# Minibinder edits against an NTF2 family protein

The target is a nuclear transport factor 2 family protein from Sphingobacteriaceae.

Target sequence: MKNLLIVLLVLLAGSTWAQAPKKNGIIYKEHPYITIVNKSNDLFIKQDWAGLAKLYADTAIFYDPTSPKKISLADQKKGWAAIAKDWGQIKIVKVGYPDGLAYDKDPFTVQSWWTITTVNKKTKKTAKFHLVQFDEFNKAGKIAVEIAYYDQTPLINASK

Starting binder sequence: GEEYNFSSEGQKAYLALVKLDRMLDENPDDEEMKRQFLAIAESIFRSVEPTASPEELEILAKMLERFVAKVKR

Predicted starting complex, target first:
Amino acid sequence: MKNLLIVLLVLLAGSTWAQAPKKNGIIYKEHPYITIVNKSNDLFIKQDWAGLAKLYADTAIFYDPTSPKKISLADQKKGWAAIAKDWGQIKIVKVGYPDGLAYDKDPFTVQSWWTITTVNKKTKKTAKFHLVQFDEFNKAGKIAVEIAYYDQTPLINASK
Amino acid sequence: GEEYNFSSEGQKAYLALVKLDRMLDENPDDEEMKRQFLAIAESIFRSVEPTASPEELEILAKMLERFVAKVKR
């Protein structure tokens, strides 16, 4: 009995030291920043560019990792208007649910998954594509970096 | 699930790929979705590849290989 107790105490002590986990933050299924990302899509569909821009830091950076160029908020506003000029009937449907990644040291990030359907106003062709978006928030609760991952082929094909 | 000692960028990529893989399993007969998800997964991998550790790249590359196999079925 004493030998079993000693073995048990050693195992517990060893497990405690060997199993000290290191976390990098918390994952939220619901969070005010997730709500902001959902609202950004609603504002885009309504073409409320002024309301949409208010969700972003003045210094916000936008990019697609398949492109080397990072876009300022000022240029992105022009991009929103240009998209709405050429593309209509925009539908943005949530796939699954977004994740709020509250890192201990790095910016809070919302990851979200979307299916987008739209019609080219000139060709009348439909584009349907899937998109993964990362939105990094600053301490003021504004989107500071937005990254979009999607295959451009459906949009290219619909524009021809 | 499993605990990984990932950087924040590696962890974002890993979590995004896990959810894409799950969505692919839920939609096994949508060939266009399969093609687009593979393109997205490759873009995510390329975005972290320059800064990811060897351990991160090994895990992410294995996930990408599983993606390719599922798309080709």

Every structure and every effect on binding described here is computed, read from how a structure prediction model scores the interface, and none of it is measured.

## 1. I44D

Flagging I44D: predicted to be much looser than the parent sequence, which at this point is the starting binder. Residue 44 sits on helix 2, where the parent's Ile44 lies against the target's Tyr149. With Asp44 the model no longer settles on a way for the binder to dock, so there are no new contacts to compare. The likely reason is polarity: a small, negatively charged side chain is a poor replacement for a greasy one resting on an aromatic residue. The edit is dropped and Ile44 stays.

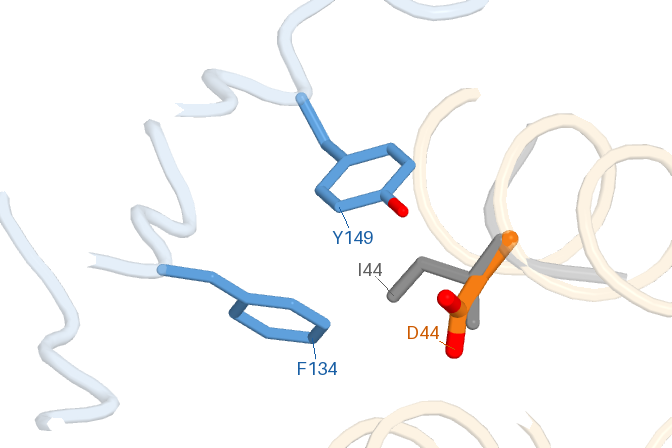
Close-up of I44D, with the variant laid onto the earlier design's pose: old side chain gray, new one orange, and target residues Phe134 and Tyr149 blue. Throughout, dashed lines are the polar contacts of just the one model drawn; the text follows the consensus of the predictions, so the two can differ.

## 2. F6L, L15E, I44K

If the binder is given F6L, L15E and I44K together, it is expected to bind the target far worse than the parent sequence. Phe6 is in the loop before helix 1 and has no lasting contact with the target. Leu15, on helix 1, rests on the target's Leu101, and Ile44, on helix 2, rests on Tyr149. The variant has no reliably placed complex, so the new side chains cannot be assigned partners. Two of the edits put a charge where an oily side chain meets the target, which plausibly accounts for the loss, but the trial cannot divide the blame. None of the three edits is kept.

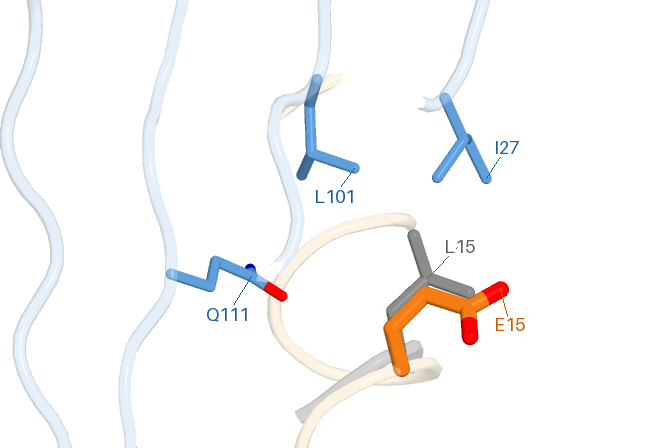
Close-up of L15E, with the variant laid onto the earlier design's pose and target residues Ile27, Leu101 and Gln111 drawn.

## 3. S8E, F37N

It is the S8E, F37N variant whose binding to the target is assessed here, and that binding is predicted to be much weaker than that of the parent sequence. Ser8, near the start of helix 1, hydrogen-bonds to the target's Asn24 and Asp106 and also touches Tyr103. Phe37, on helix 2, lies against His130. The model gives no trustworthy placement for the variant. One plausible contributor is charge, since Glu8 brings a negative group towards Asp106, which is also negative. The loss of the Phe37 ring could matter as well, and the pair does not separate the two. The parent sequence is unchanged.

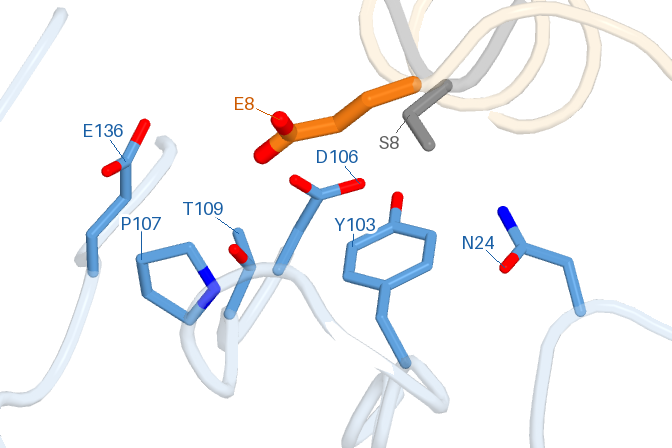
Close-up of S8E, with target residues Asn24, Tyr103, Asp106, Pro107, Thr109 and Glu136 drawn.

## 4. F6L, L15N, L20F

Flagging F6L, L15N and L20F: predicted to be looser than the parent sequence, though the binder still docks. Leu6, like Phe6, makes no lasting contact. On helix 1, Leu15 rests on the target's Leu101, while Asn15 only grazes Leu101, Tyr103, Gln111 and Trp113. Phe20 keeps the contacts of Leu20 with Trp113 and Val132. Elsewhere, the binder's Gln11 loses its hydrogen bond to Asn24, Lys19 loses its contact with Tyr97, and Ile40 loses Val132. The weakened contact at position 15 may be part of the cause, as polar Asn suits a greasy neighbour such as Leu101 less well than Leu does. The three edits are tested only as a set, and none is carried forward.

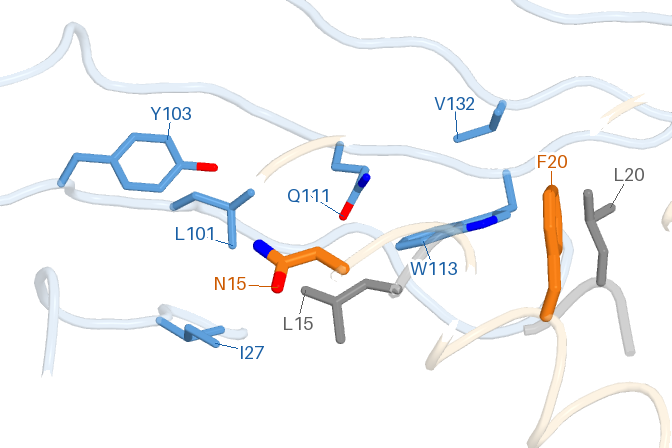
Close-up of L15N and L20F, with target residues Ile27, Leu101, Tyr103, Gln111, Trp113 and Val132 drawn.

## 5. S8P

If the binder is given S8P, it is expected to bind the target no differently from the parent sequence. Ser8 hydrogen-bonds to the target's Asn24 and Asp106 and touches Tyr103. Pro8 cannot make those side-chain hydrogen bonds and keeps only its contact with Asp106. The binder's Lys19 also loses its contact with Tyr97. That so much can go at no predicted cost suggests that these hydrogen bonds contribute little, and proline is generally well tolerated near the start of a helix. With no gain to show, the edit is not adopted.

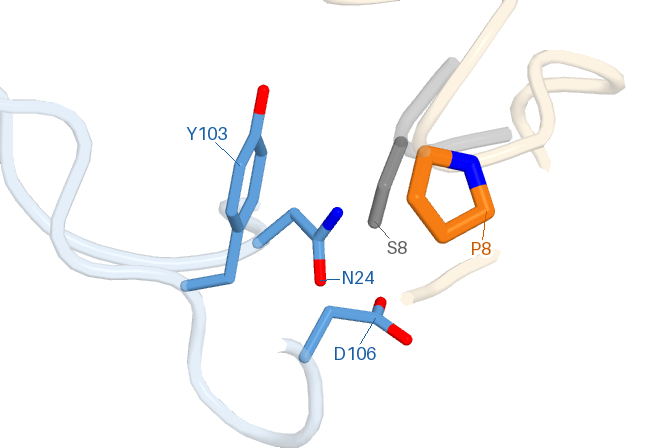
Close-up of S8P, with target residues Asn24, Tyr103 and Asp106 drawn.

## 6. K19M, R35N

It is the K19M, R35N variant whose binding to the target is assessed here, and that binding is predicted to be much weaker than that of the parent sequence. Lys19, on helix 1, forms a salt bridge with the target's Asp99, hydrogen-bonds to the backbone of Tyr97 and lies against Trp113. Arg35, on helix 2, forms a salt bridge with Asp151. No dependable pose emerges for the variant. Both edits remove a positive charge that faces an acidic target residue, which is the probable reason for the drop, although neither is tested alone. Lys19 and Arg35 both stay.

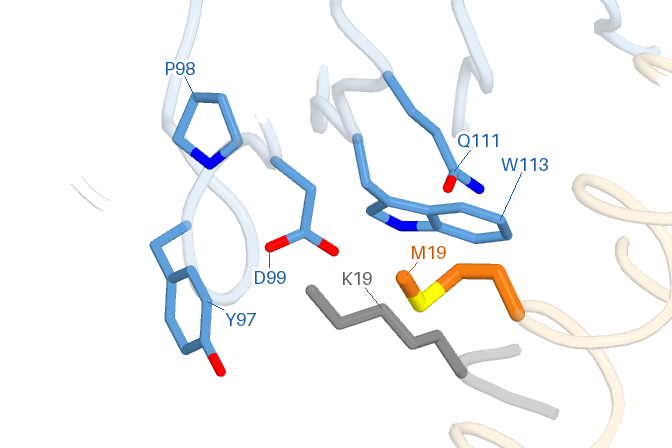
Close-up of K19M, with target residues Tyr97, Pro98, Asp99, Gln111 and Trp113 drawn.

## 7. K12R

Flagging K12R: predicted to be indistinguishable from the parent sequence. Residue 12 is on helix 1, where Lys12 forms a salt bridge with the target's Glu136, hydrogen-bonds to Gln111 through its backbone and touches Tyr103, Thr109 and Phe134. Arg12 keeps the salt bridge, the backbone hydrogen bond and Phe134, but gives up Tyr103 and Thr109. Nearby, the backbone of the binder's Ser8 gains a hydrogen bond to Tyr103, and Glu9 no longer sits close to the like-charged Glu136. The even result probably reflects the positive charge that both side chains offer Glu136. The parent sequence keeps Lys12.

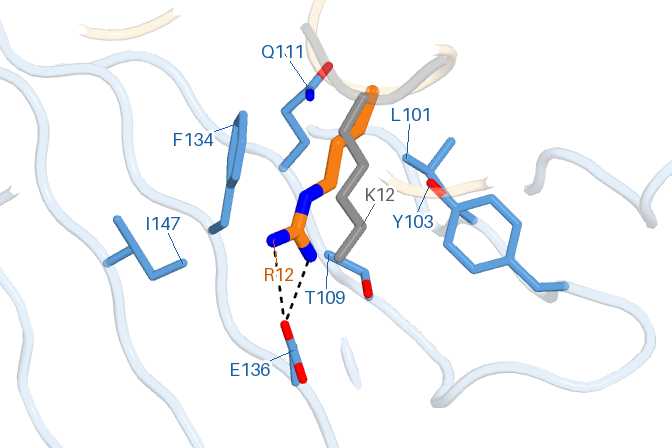
Close-up of K12R, with target residues Leu101, Tyr103, Thr109, Gln111, Phe134, Glu136 and Ile147 drawn.

## 8. K12R, M33S

If the binder is given K12R and M33S, it is expected to bind the target worse than the parent sequence does. Arg12 again pairs with the target's Glu136 and touches Phe134, now with Ile147 as well, but the backbone hydrogen bond to Gln111 is gone. On helix 2, Met33 rests on His130. Ser33 stays in contact with His130 and adds a hydrogen bond to it. Glu9 moves away from Glu136, and Lys19 loses Tyr97. Because K12R alone is predicted to be neutral, suspicion falls on M33S or on the pairing, perhaps because Ser offers much less surface than Met. The contacts at position 33 do not themselves show a loss. Neither edit is kept.

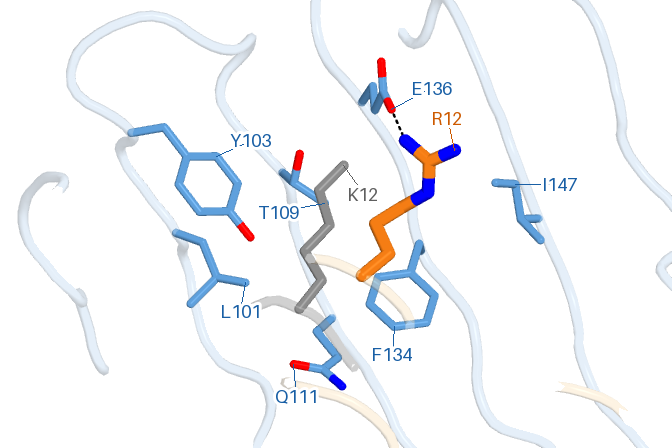
Close-up of K12R in the double variant, with target residues Leu101, Tyr103, Thr109, Gln111, Phe134, Glu136 and Ile147 drawn.

## 9. F6L

It is the F6L variant whose binding to the target is assessed here, and that binding is predicted to be stronger than that of the parent sequence. Phe6, in the loop ahead of helix 1, has no lasting contact with the target, and Leu6 manages only a glancing one with Asn24. The backbone of Ser8 gains a hydrogen bond to Tyr103, while Lys19 loses its contact with Tyr97. These small shifts do not clearly explain the improvement. The same edit is present in two earlier losing combinations, so the losses there more likely come from their other edits. F6L is carried forward, and the parent sequence now has Leu6.

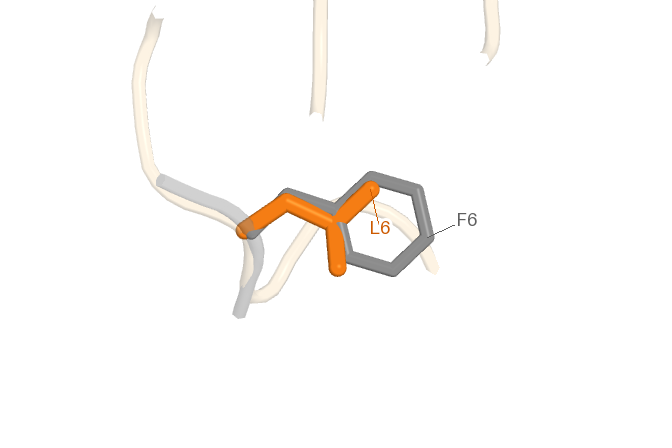
Close-up of F6L, where no target residue is close enough to be drawn.

## 10. K19R, A41V, S47D

Flagging K19R, A41V and S47D: predicted to be looser than the parent sequence. On helix 1, Arg19 keeps everything Lys19 has, namely the hydrogen bond to the backbone of the target's Tyr97, the salt bridge with Asp99 and the contact with Trp113, and it also touches Tyr97. On helix 2, residue 41 has no lasting target contact as either Ala or Val. Asp47 retains Ser47's hydrogen bond and contact with Tyr149 but loses Pro65. The binder's Ala16 also loses Phe134. Position 19 looks sound, so the cost more probably lies with the other two edits, though the trial does not isolate them. The parent sequence is unchanged.

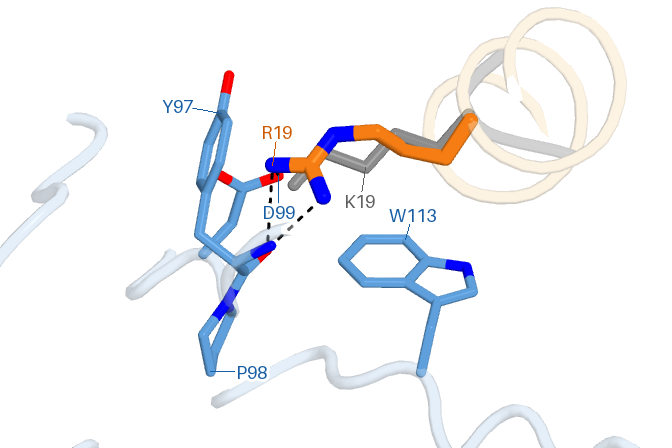
Close-up of K19R, with target residues Tyr97, Pro98, Asp99 and Trp113 drawn.

## 11. L15I

If the binder is given L15I, it is expected to bind the target about as well as the parent sequence. Leu15 faces the target's Leu101 from helix 1, and Ile15 rests on the same residue. The two side chains are equally oily and equal in size, which fits the lack of any predicted difference. The parent sequence keeps Leu15.

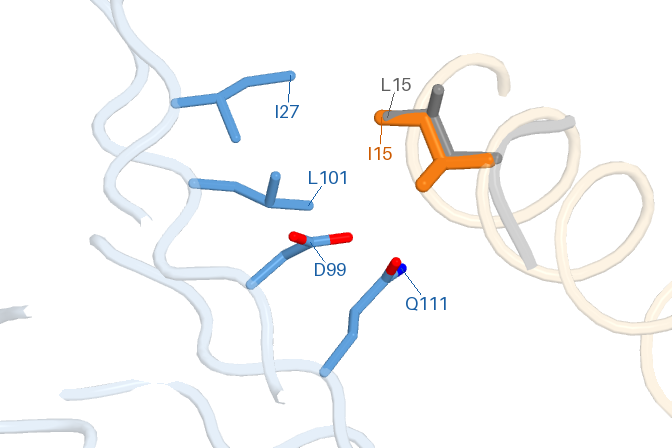
Close-up of L15I, with target residues Ile27, Asp99, Leu101 and Gln111 drawn.

## 12. A39N, I44V

It is the A39N, I44V variant whose binding to the target is assessed here, and that binding is predicted to be much weaker than that of the parent sequence. Both residues are on helix 2: Ala39 lies against the target's Asp151 and Ile44 against Tyr149. The model cannot place the variant with any assurance. Val is only slightly smaller than Ile and just as greasy, so the bulkier, polar Asn39 is the likelier culprit, but no variant tests either edit alone. Ala39 and Ile44 remain.

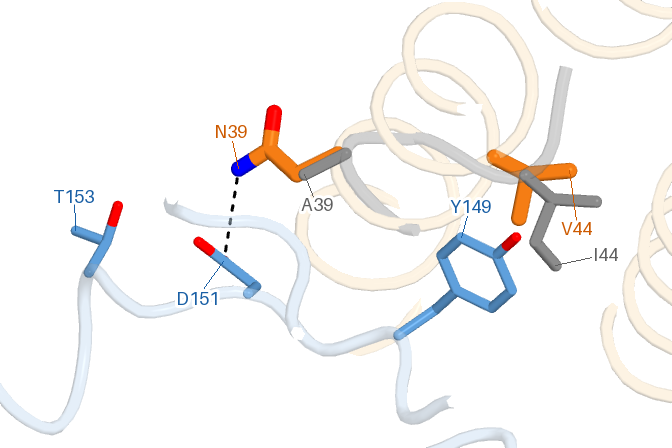
Close-up of A39N and I44V, with target residues Tyr149, Asp151 and Thr153 drawn.

## 13. Q36H

Flagging Q36H: predicted to be much looser than the parent sequence. Gln36 is on helix 2, and its side chain hydrogen-bonds to the backbone of the target's Lys128 and His130 while touching Phe129, His130 and Asp151. His36 keeps all three of those neighbours and adds Pro154, yet both hydrogen bonds disappear. Their loss is the probable reason for the drop, and the extra contact evidently does not make up for it. Gln36 stays.

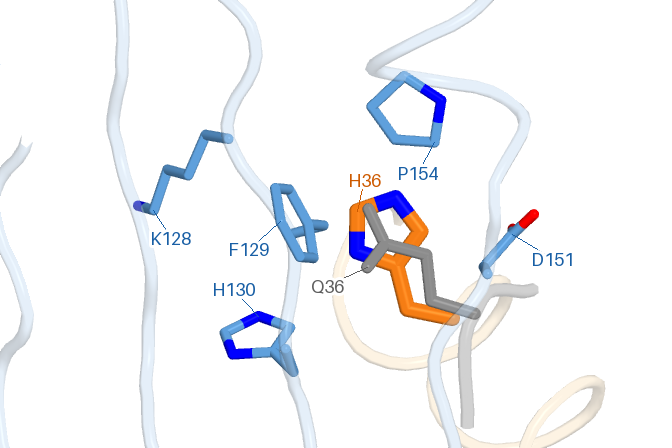
Close-up of Q36H, with target residues Lys128, Phe129, His130, Asp151 and Pro154 drawn.

## 14. L15I, E32K, R35Y

If the binder is given L15I, E32K and R35Y, it is expected to bind the target far worse than the parent sequence. Leu15 rests on the target's Leu101. On helix 2, Glu32 only brushes Pro154, while Arg35 forms a salt bridge with Asp151 and touches Thr153. The variant's docking is too uncertain to read. L15I is predicted to be neutral on its own in this same parent, so the trouble probably comes from the helix 2 edits. Tyr35 cannot supply the positive charge that Asp151 meets in Arg35, though E32K may also play a part. All three edits are dropped.

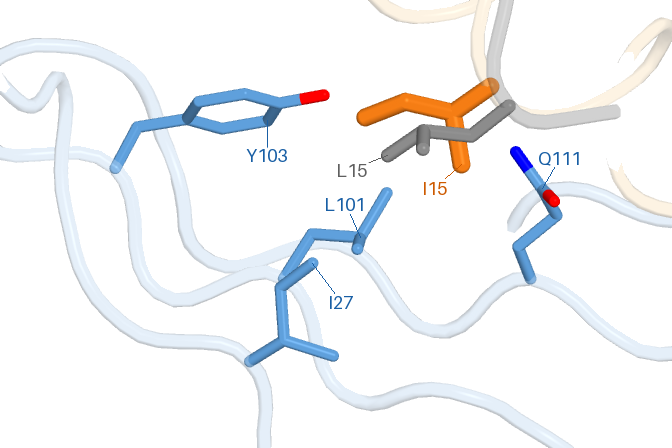
Close-up of L15I in the triple variant, with target residues Ile27, Leu101, Tyr103 and Gln111 drawn.

## 15. F37N

It is the F37N variant whose binding to the target is assessed here, and that binding is predicted to be weaker than that of the parent sequence. Phe37, on helix 2, lies against the target's His130, whereas Asn37 makes only marginal contact with it. The backbone hydrogen bond from Ser8 to Tyr103 is lost too. A small polar side chain probably cannot replace the broad aromatic surface that Phe offers to His130. Phe37 is retained.

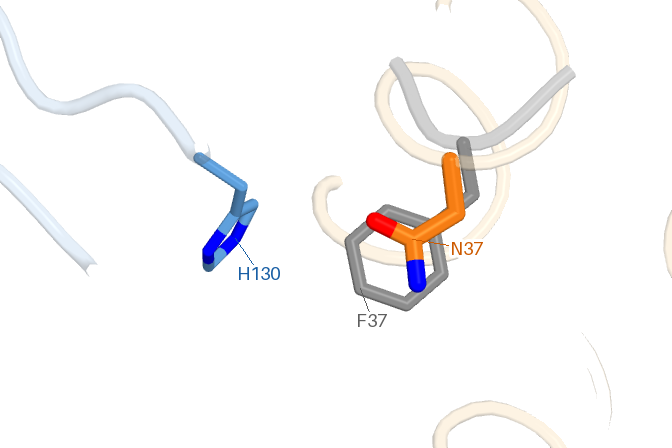
Close-up of F37N, with target residue His130 drawn.

## 16. Y4E, E9I

Flagging Y4E and E9I: predicted to be tighter than the parent sequence. Residue 4, in the loop before helix 1, has no lasting target contact as either Tyr or Glu. Glu9, on helix 1, sits close to the target's Glu136, and Ile9 makes no lasting contact at all. The backbone hydrogen bond from Ser8 to Tyr103 is lost. Relief of the repulsion between two negative side chains is a reasonable explanation, but Y4E could also contribute and the two are not separated. Both edits are carried forward, joining F6L in the parent sequence.

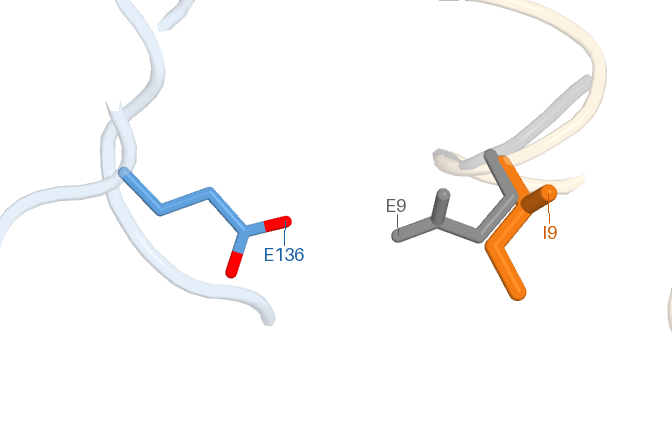
Close-up of E9I, with target residue Glu136 drawn.

## 17. Q11H, K19R, M33S

If the binder is given Q11H, K19R and M33S, it is expected to bind the target better than the parent sequence. On helix 1, His11 keeps Gln11's hydrogen bond to the target's Tyr103 and also lies against it. Arg19 keeps the hydrogen bond to the backbone of Tyr97, the salt bridge with Asp99 and the contact with Trp113, but not Lys19's contact with Tyr97. On helix 2, Ser33 stays against His130, as Met33 does, and adds a hydrogen bond. Leu20 loses Val132. The aromatic ring of His11 meeting Tyr103 may well help, but the gain belongs to the set. All three edits enter the parent sequence.

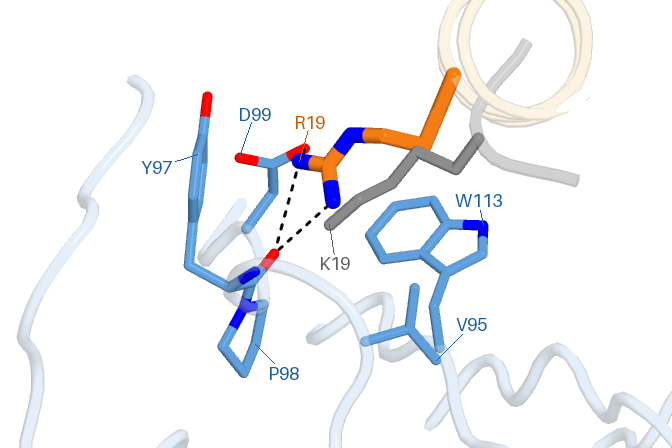
Close-up of K19R, with target residues Val95, Tyr97, Pro98, Asp99 and Trp113 drawn.

## 18. Q36D

It is the Q36D variant whose binding to the target is assessed here, and that binding is predicted to be much weaker than that of the parent sequence. Gln36 hydrogen-bonds to the backbone of the target's Lys128 and His130 and touches Phe129 and His130. With Asp36 the binder docks in a different pose, and residue 36 ends up against Val95 instead. Asp is shorter than Gln and negatively charged, so it probably cannot take over Gln36's role. The edit is rejected.

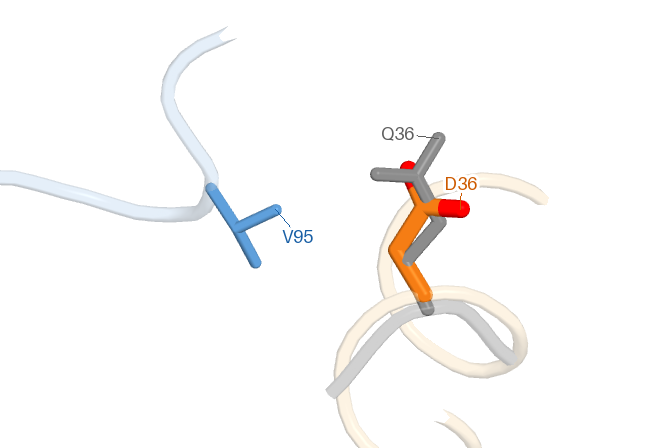
Close-up of Q36D, with the old binder laid onto the new pose and target residue Val95 drawn.

## 19. S8P

Flagging S8P, now in the updated parent: predicted to be indistinguishable from the parent sequence. Ser8 hydrogen-bonds to the target's Asp106 and touches Tyr103 and Asp106. Pro8 keeps both neighbours but loses the hydrogen bond, while the backbone of the binder's Leu6 gains one to Asn24. That exchange may explain the even result. The parent sequence keeps Ser8.

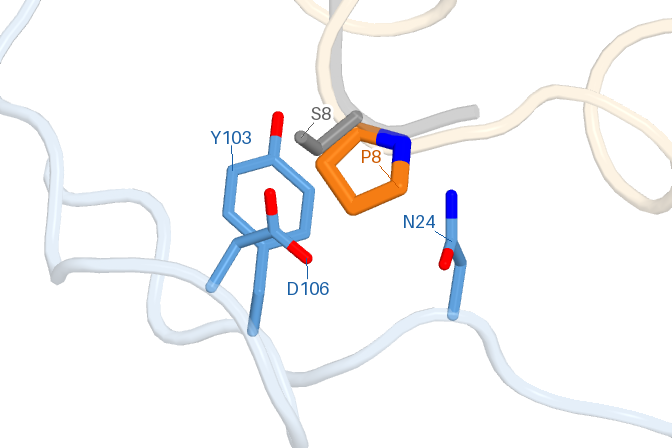
Close-up of S8P, with target residues Asn24, Tyr103 and Asp106 drawn.

## The final design

The best design is the parent sequence left after the last trial. It carries Y4E, F6L, E9I, Q11H, K19R and M33S, and it is predicted to bind far better than the starting binder.

Final binder sequence: GEEENLSSIGHKAYLALVRLDRMLDENPDDEESKRQFLAIAESIFRSVEPTASPEELEILAKMLERFVAKVKR

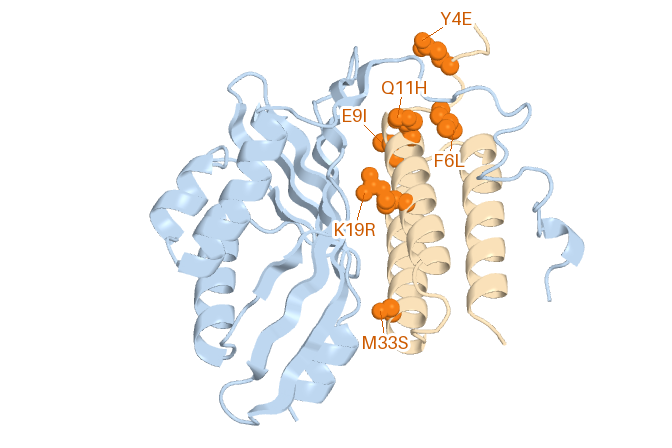
The whole final complex, with the target pale blue, the binder pale orange, and the side chains that differ from the start shown as orange spheres.

## What this target wants from a binder

The predictions favor two helices with different jobs. On helix 1, positions 12 and 19 call for long, positively charged side chains that reach the target's Glu136 and Asp99. Lys and Arg look interchangeable at 12, and Arg19 belongs to the final design, although it also appears in one losing set. Position 15 wants an oily side chain against Leu101: Leu and Ile are equivalent, while Asn and Glu appear only in losing combinations. Position 8 accepts Ser or Pro, and Glu there is suspect beside Asp106. Position 9 is probably better without an acid near Glu136, and an aromatic His at 11 probably suits Tyr103.

On helix 2, Gln36 is the clearest requirement. Its hydrogen bonds to the backbone of Lys128 and His130 are lost with both His and Asp, each at a large predicted cost. Phe37 should stay aromatic to cover His130. Ile44 should stay oily against Tyr149, since Asp alone is very costly there. Arg35 appears to be needed for Asp151, and Ala39 may need to stay small, though both rest on combined edits. Met33 and Ser33 remain unresolved, because Ser sits in one losing and one winning set.

What to avoid is acid facing Asp106 or Glu136, charge on the oily contacts, and the loss of positive charge opposite Asp99 and Asp151. Residues away from the interface also deserve attention: F6L is predicted to help while hardly meeting the target.